# Designing a minibinder against a Planctomycetota nucleotidyltransferase family protein

Target sequence: MTSAQKAYIMLGKESLWHVATRCHELFDSAKIPYSIAGGVAVCLHGYQRNTTDIGLIIQANDSQRVRETLVHAGFEWLPEKVEFHSPDGIAIQFLIAGHLAGKHAEVRIPEPTGELNVEHKEGLNVVRLSRLIEMKIACGTGSLRRTHKDFADVVELIAIRQLDPSFARHLHKSLRKTFKELVRVANDNQS

Starting minibinder: MSELERLLKELEKELSENPEFSEEFFEPFEEAISGSGGGDPRIERSIRILLLSIRIKIRRERRER

Structure prediction before any mutation:
């Protein structure tokens, strides 16, 4: 049993893991590039926290193929929520590569291709750690509550992955100061 | 003065200087202080994150003007 898979079992989220795996099988079979973002990505990078939906990055020109693939497999499109639901009731939301990572964000959503953007973990394609951290720091469209949650995720990832300030070299230049501030927060109460 | 007291003073100062955040403030603050198992270090960590979040939101609002 893998560490993220084990974490979802312990959190009572077996359906979430199974739906993520099903999405991988469908997209891999259809040759559609994708990467996992959001809370499942946080878990795959080592911070096991509760999450309720699956966020996927896709390319804009694949949007129709993605919809057709999921509908054929029994997923339901919910236009008022702009998301799909699996047969198990798990929400799947999409981010479009190349769009801003939020209103007035400093970075764009990364392509779901390339070693600088994607890692393979536990049988799933997940956004690379540096790109995930960029998107959470950039949080340009969030409420204060959303910003606080995203920064807390980054602080936990820094601690779990033992990141030091030099990791900032992998981030967009405009985000490096904020990242280093978050490293200091992660380190302040080590005993 | 304890580190937590210092952090709370900084937070109060940010809110007094930026009252437009008062509506958004209380829920994240309540979450920050209630998530502690009674330990000052966990509360301090949460309050530092909240302070940074507020400061970043202030910078972004000034940029949008």
């Amino acid at each position: 049993m893998t560490s993220a898979q084990k974490a979802y079992i312990m959190l009572g989220k077996e359906s979430l893991w199974h739906v993520a795996t099903r999405c991988h099988e469908l997209f891999d079979s259809a040759k559609i590039p994708y990467s996992i973002a959001g809370g499942v990505a946080v878990c795959l990078h080592g911070y096991q926290r509760n999450t309720t939906d699956i966020g996927l990055i896709i390319q804009a020109n694949d949007s129709q193929r993605v919809r057709e693939t999921l509908v054929h497999a029994g997923f339901e499109w919910l236009p008022e929520k702009v998301e799909f639901h699996s047969p198990d009731g798990i929400a799947i939301q999409f981010l479009i590569a190349g769009h801003l990572a939020g209103k007035h964000a400093e970075v764009r959503i990364p392509e779901p291709t390339g070693e600088l953007n994607v890692e393979h973990k536990e049988g799933l394609n997940v956004v690379r750690l540096s790109r995930l951290i960029e998107m959470k720091i950039a949080c340009g469209t969030g409420s204060l509550r959303r910003t606080h949650k995203d920064f807390a995720d980054v602080v936990e990832l820094i601690a779990i992955r033992q990141l030091d300030p030099s990791f900032a070299r992998h981030l967009h230049k405009s985000l490096r100061k904020t990242f280093k501030e978050l490293v200091r927060v992660a380190n302040d109460n080590q005993s | 003065m304890s580190e937590l007291e210092r952090l709370l003073k900084e937070l109060e100062k940010e809110l007094s200087e930026n009252p437009e955040f008062s509506e958004e403030f209380f829920e994240p603050f309540e979450e920050a202080i209630s998530g502690s198992g009674g330990g000052d270090p966990r509360i301090e960590r949460s309050i530092r994150i909240l302070l940074l979040s507020i400061r970043i939101k202030i910078r972004r609002e000034r940029r949008e003007r």

All structures and outcomes below were predicted by computation, and no binding was measured.

## Round 1: P41Y

P41Y left the modelled interface essentially unchanged. In binder helix 3, Pro41 had rested against target Asn189, and the larger tyrosine did the same. Binder Glu24 picked up a contact with target Ser143, but the starting design remained the template, the running best on which each round was built.

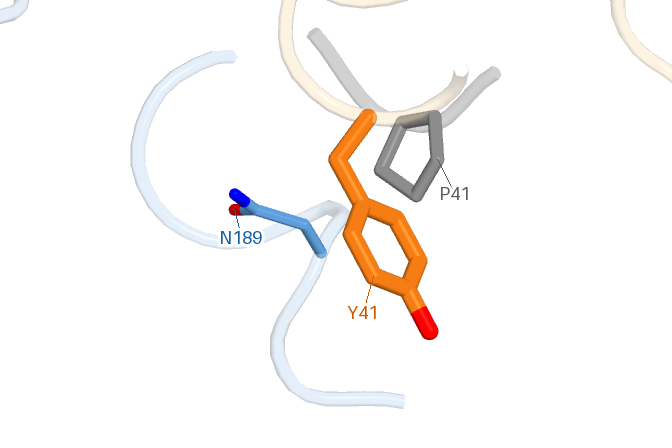
P41Y beside target Asn189, with the old side chain in gray, the new one in orange and target residues in blue. The close-ups each come from a single predicted structure, whose polar contacts are dashed; the text counts only contacts that most of the models share.

## Round 2: P41Y + I56T + E64R

With P41Y + I56T + E64R, the modelled interface improved, and this design became the template. Tyr41 only grazed target Asp188 and Asn189. Further along helix 3, the smaller Thr56 kept isoleucine's packing against target Phe151, while Arg64 lay against target His104 without glutamate's hydrogen bond. These contacts offered no clear explanation, and P41Y alone had made little difference.

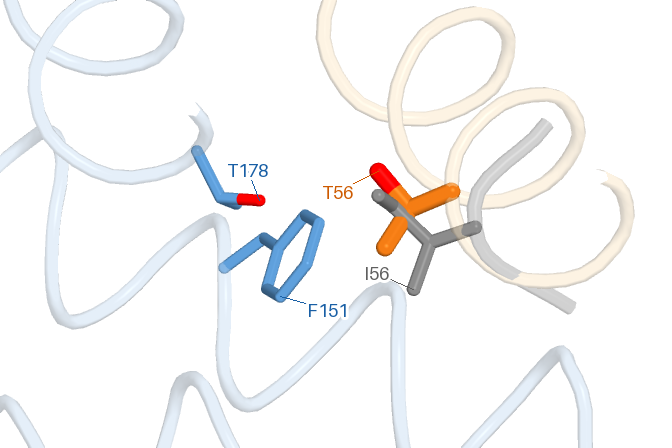
I56T with target Phe151 and Thr178.

## Round 3: E31L + Y41D + R45N

The modelled interface deteriorated with E31L + Y41D + R45N, which was discarded. Glu31, in binder helix 2, had formed a salt bridge with target Arg145, whereas leucine could only pack there. Asn45 hydrogen-bonded to target Asn189 but gave up arginine's salt bridge with target Glu156, and Asp41 made no lasting contact. Losing complementary charges was a plausible cause.

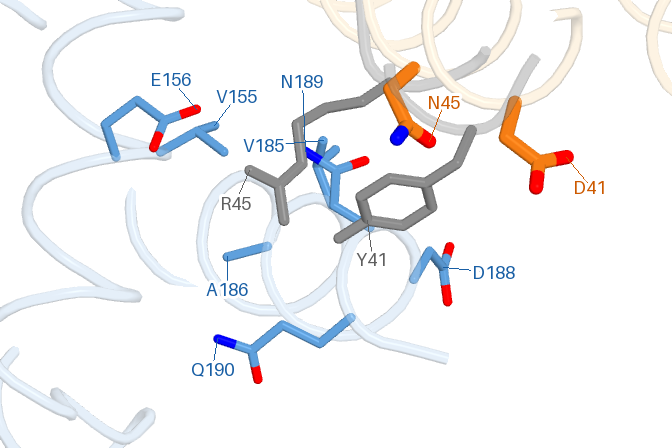
R45N and Y41D near target Val155, Glu156, Asp188 and Asn189.

## Round 4: E31H + R63V + R64K

E31H + R63V + R64K made the modelled interface deteriorate, so the template stood. His31 scarcely reached target Arg145, and the salt bridge disappeared. At the binder's C-terminus, Val63 lost arginine's faint contact with target Glu106, while Lys64 preserved the packing on target His104. The broken charge pair was again a suspect, though it was not tested alone.

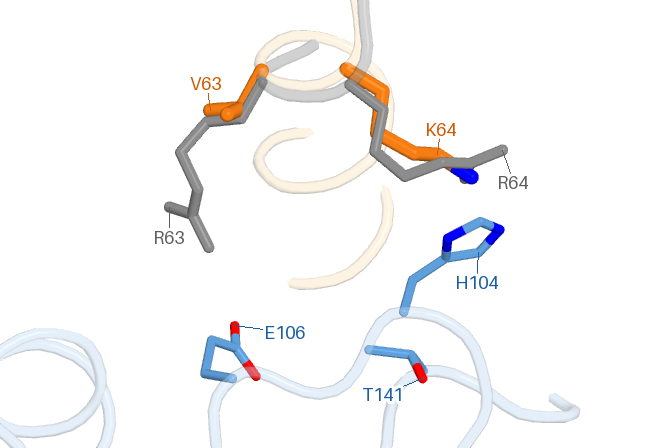
R64K and R63V with target His104, Glu106 and Thr141.

## Round 5: E31R + R48I + R60Y

Under E31R + R48I + R60Y, the modelled interface deteriorated, and the substitutions were dropped. Arg31 put a positive charge beside target Arg145. Binder Arg48 had packed on target Val185 and formed a salt bridge with Asp188, but isoleucine merely brushed Val185. Tyr60 exchanged arginine's contacts with target Ile137 and Ala138 for packing and backbone hydrogen bonds around target His104. The disrupted charge pairs may have outweighed those additions.

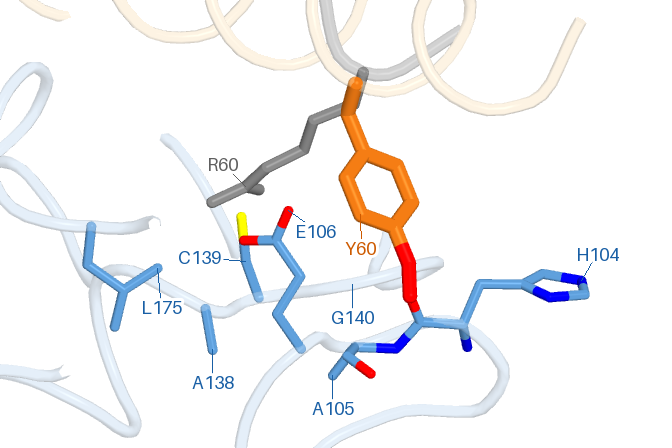
R60Y among target His104, Ala105, Glu106, Ala138 and Gly140.

## Round 6: S53A

S53A improved the modelled interface and was carried forward. Ser53, in binder helix 3, had packed against target Thr147, and alanine added target Phe151. Binder Ser46 also gained a hydrogen bond to target His148. Because this substitution came alone, the credit was its own: a nonpolar, helix-favoring residue probably suited this hydrophobic patch better than a hydroxyl did.

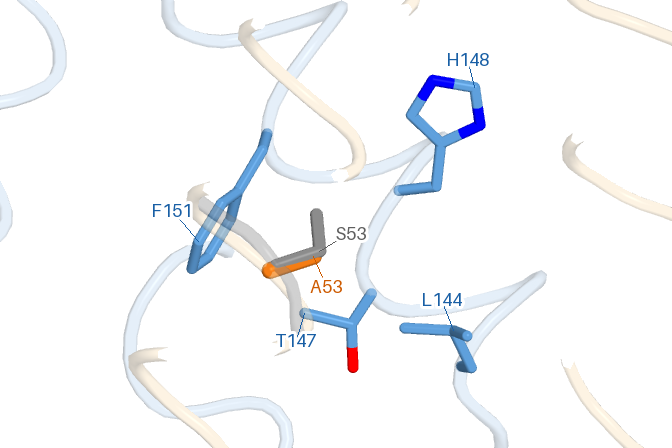
S53A facing target Leu144, Thr147, His148 and Phe151.

## Round 7: E3I + L11F + A32I

E3I + L11F + A32I was rejected after the modelled interface deteriorated. Positions 3 and 11, in binder helix 1, had no stable target contact before or after, and Ile32 lost alanine's light touch on target His148. Binder Lys57 gained a hydrogen bond to target Thr147, but binder Glu24 and Pro28 lost contacts around target Leu144. The bulkier side chains may have shifted helix 2.

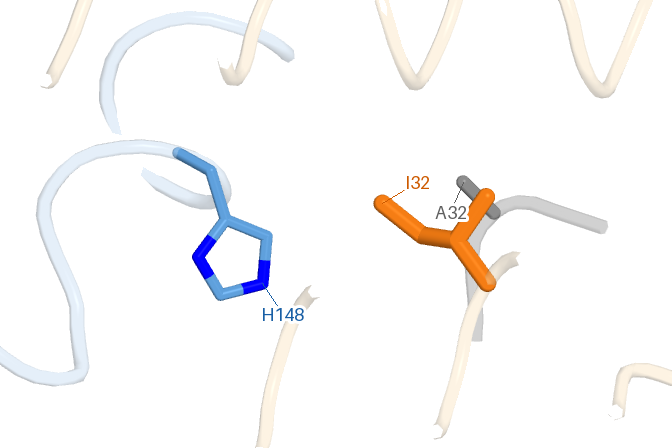
A32I near target His148.

## Round 8: S46D + A53I + T56Q

The modelled interface improved with S46D + A53I + T56Q, giving a new template. Ile53 kept alanine's contacts and also reached target Leu144 and His148, apparently filling the hydrophobic patch more fully. Gln56 traded threonine's packing on target Phe151 for hydrogen bonds to target Thr178 and Glu181. Asp46 retained a backbone hydrogen bond to His148, with packing replacing serine's side-chain bond.

Elsewhere in the binder, Tyr41 hydrogen-bonded to target Glu156 and Phe25 met Leu144, while Glu24 and Glu27 lost contacts. The gain could not be assigned to any one substitution.

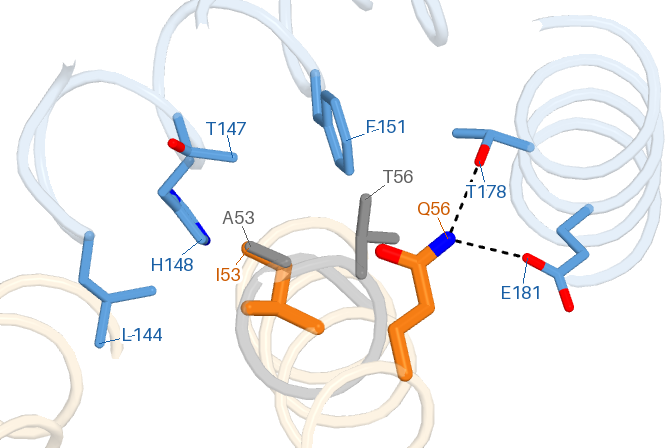
A53I and T56Q with target Leu144, Thr147, His148, Phe151, Thr178 and Glu181.

## Round 9: I43L + E44Q + L51I

I43L + E44Q + L51I caused the modelled interface to deteriorate and was not kept. Binder positions 43 and 51 stayed clear of the target, and Gln44 skimmed target Asn189 as glutamate had. Binder Arg45 even gained packing on target Glu156, so the contacts did not explain the decline.

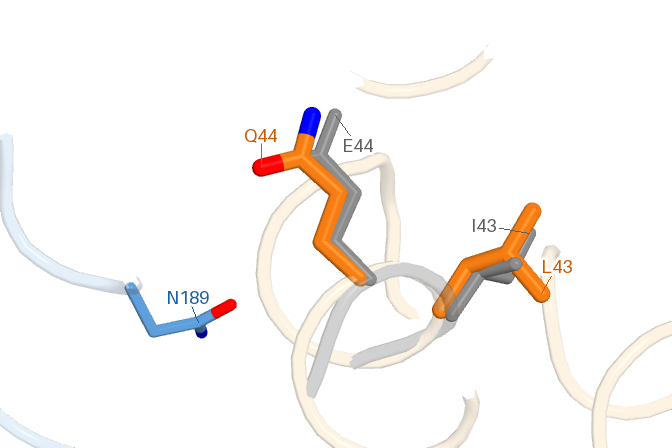
E44Q and I43L near target Asn189.

## Round 10: F25H + R45Y + L50F

After F25H + R45Y + L50F, the modelled interface deteriorated sharply, and the template stayed. His25 still packed on target Leu144, and Phe50 on target His148. Tyr45 lay against target Val155, Val185 and Asn189 but replaced the salt bridge to target Glu156 with a hydrogen bond. Binder Tyr41 lost its bonds to Glu156 and Asn189, although binder Gln56 gained contacts. Removing Arg45 may have unsettled this end of helix 3.

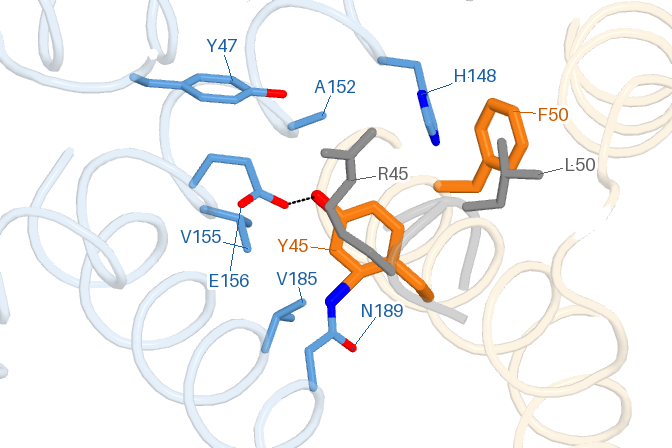
R45Y and L50F with target His148, Val155, Glu156, Val185 and Asn189.

## Round 11: R48E

R48E alone made the modelled interface deteriorate severely and was discarded. Binder Arg48 had packed along target Val185, Asp188 and Asn189, hydrogen-bonding to Asn189 and the Asp188 backbone. Glutamate kept some of this but lost the backbone bond and brought its negative charge near Asp188. Binder Tyr41 also lost its hold on target Glu156 and Asn189. The site seemed to favor a long, positive hydrogen-bond donor.

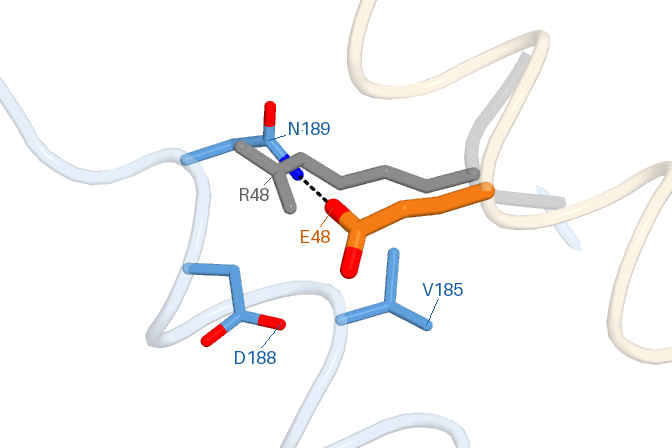
R48E beside target Val185, Asp188 and Asn189.

## Round 12: R48Y

The modelled interface deteriorated greatly with R48Y, and binder Arg48 was retained. The complex could not be placed reliably, leaving tyrosine's contacts unknown. Since tyrosine is neutral, repulsion alone could not account for both single replacements here. Arginine's reach, charge and hydrogen bonding probably mattered together.

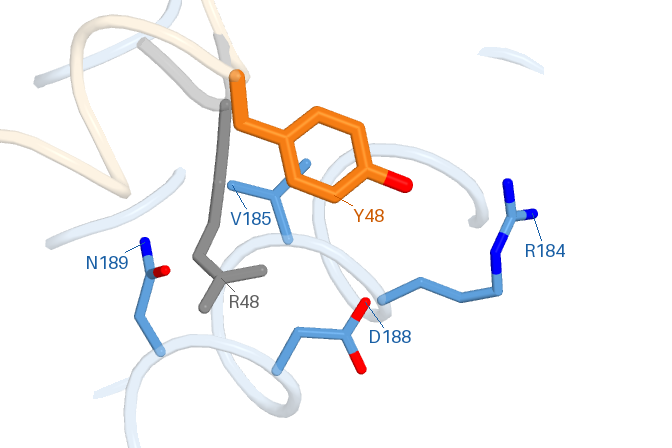
R48Y with target Arg184, Val185, Asp188 and Asn189.

## Round 13: E24W

With E24W, the modelled interface deteriorated, leaving the template in place. Glutamate and tryptophan both packed against target Leu144 from binder helix 2, so the large ring found no new partner. The contacts revealed no reason for the loss.

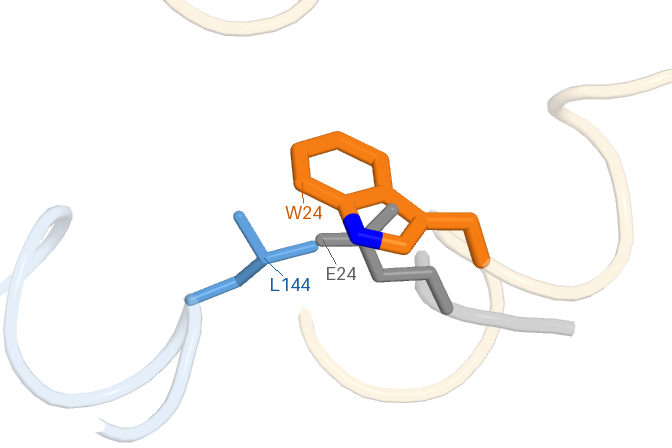
E24W next to target Leu144.

## Round 14: E27K + R45G + D46S

A steep deterioration of the modelled interface followed E27K + R45G + D46S, which was dropped. Lys27 lost glutamate's slight contact with target Arg145, while Ser46 restored a side-chain hydrogen bond to target His148. Gly45 gave up arginine's packing on target Val155 and salt bridge with Glu156, and binder Tyr41 again lost its bonds. Glycine also tends to weaken helices. Position 45 was the likeliest cause, though it was not isolated.

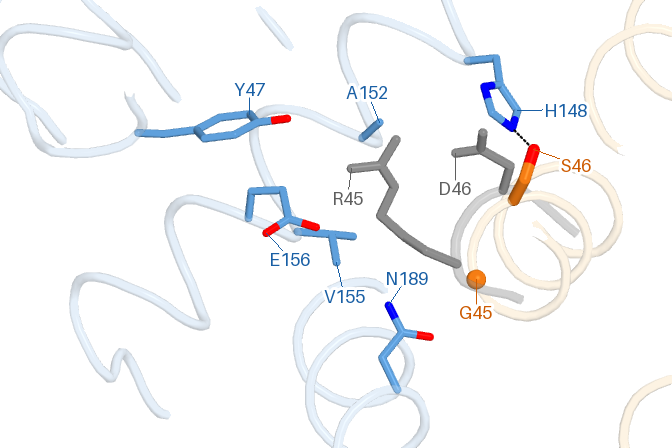
R45G and D46S with target His148, Val155, Glu156 and Asn189.

## Round 15: S16R

S16R had no appreciable effect on the modelled interface and was not adopted. Neither side chain at this site in binder helix 1 engaged the target. A salt bridge appeared between binder Glu27 and target Arg145 without evident benefit.

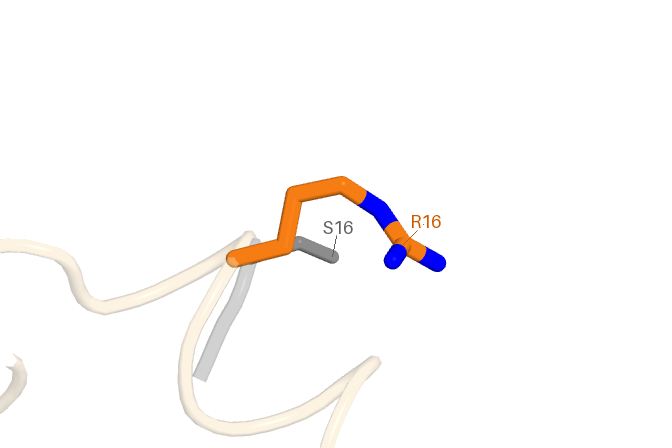
S16R, with no target residue near enough to draw.

## Round 16: E44Q

The modelled interface held steady with E44Q, as did the template. Like glutamate, Gln44 only brushed target Asn189, and binder Glu27 again paired with target Arg145. This neutral result suggested that the decline in round 9 involved I43L, L51I or the combination.

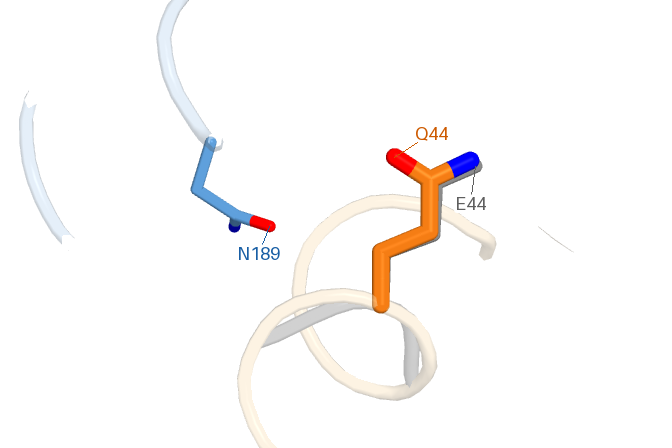
E44Q beside target Asn189.

## The final design

The best design came from round 8 and differed from the start by P41Y + S46D + S53I + I56Q + E64R. Its modelled interface was greatly improved and confidently predicted.

Final sequence: MSELERLLKELEKELSENPEFSEEFFEPFEEAISGSGGGDYRIERDIRILLLIIRQKIRRERRRR

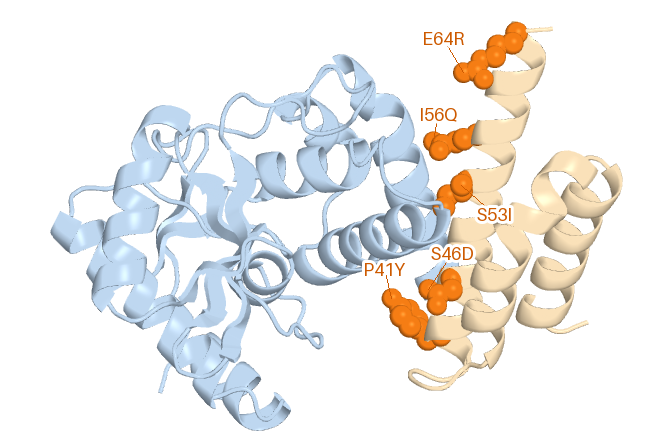
The final complex, with the target in pale blue, the binder in pale orange and side chains that differ from the start as orange spheres.

## What this target wants from a binder

The predictions favored a nonpolar core on binder helix 3, with Ile49, Leu50, Leu52 and Ile53 covering the target surface around His148 and Phe151. At position 53, alanine outperformed serine, and isoleucine belonged to a further improvement. From helix 2, Glu24, Phe25 and Pro28 packed on target Leu144.

Around this core, the predictions favored matched polar side chains. Binder Arg48, facing target Asp188 and Asn189, had the strongest evidence, since both single replacements were very costly. Binder Arg45 and Glu31 paired with target Glu156 and Arg145, respectively. Every design lacking either fared worse, though always alongside other substitutions. Binder Tyr41, Asp46 and Gln56 added hydrogen bonds to target Glu156, His148 and the Thr178/Glu181 pair, in that order.

The predictions argued against replacing Arg45 or Arg48, putting like charges opposite target Arg145 or Asp188, and placing tryptophan at binder position 24. Even conservative substitutions away from the target could not be assumed harmless.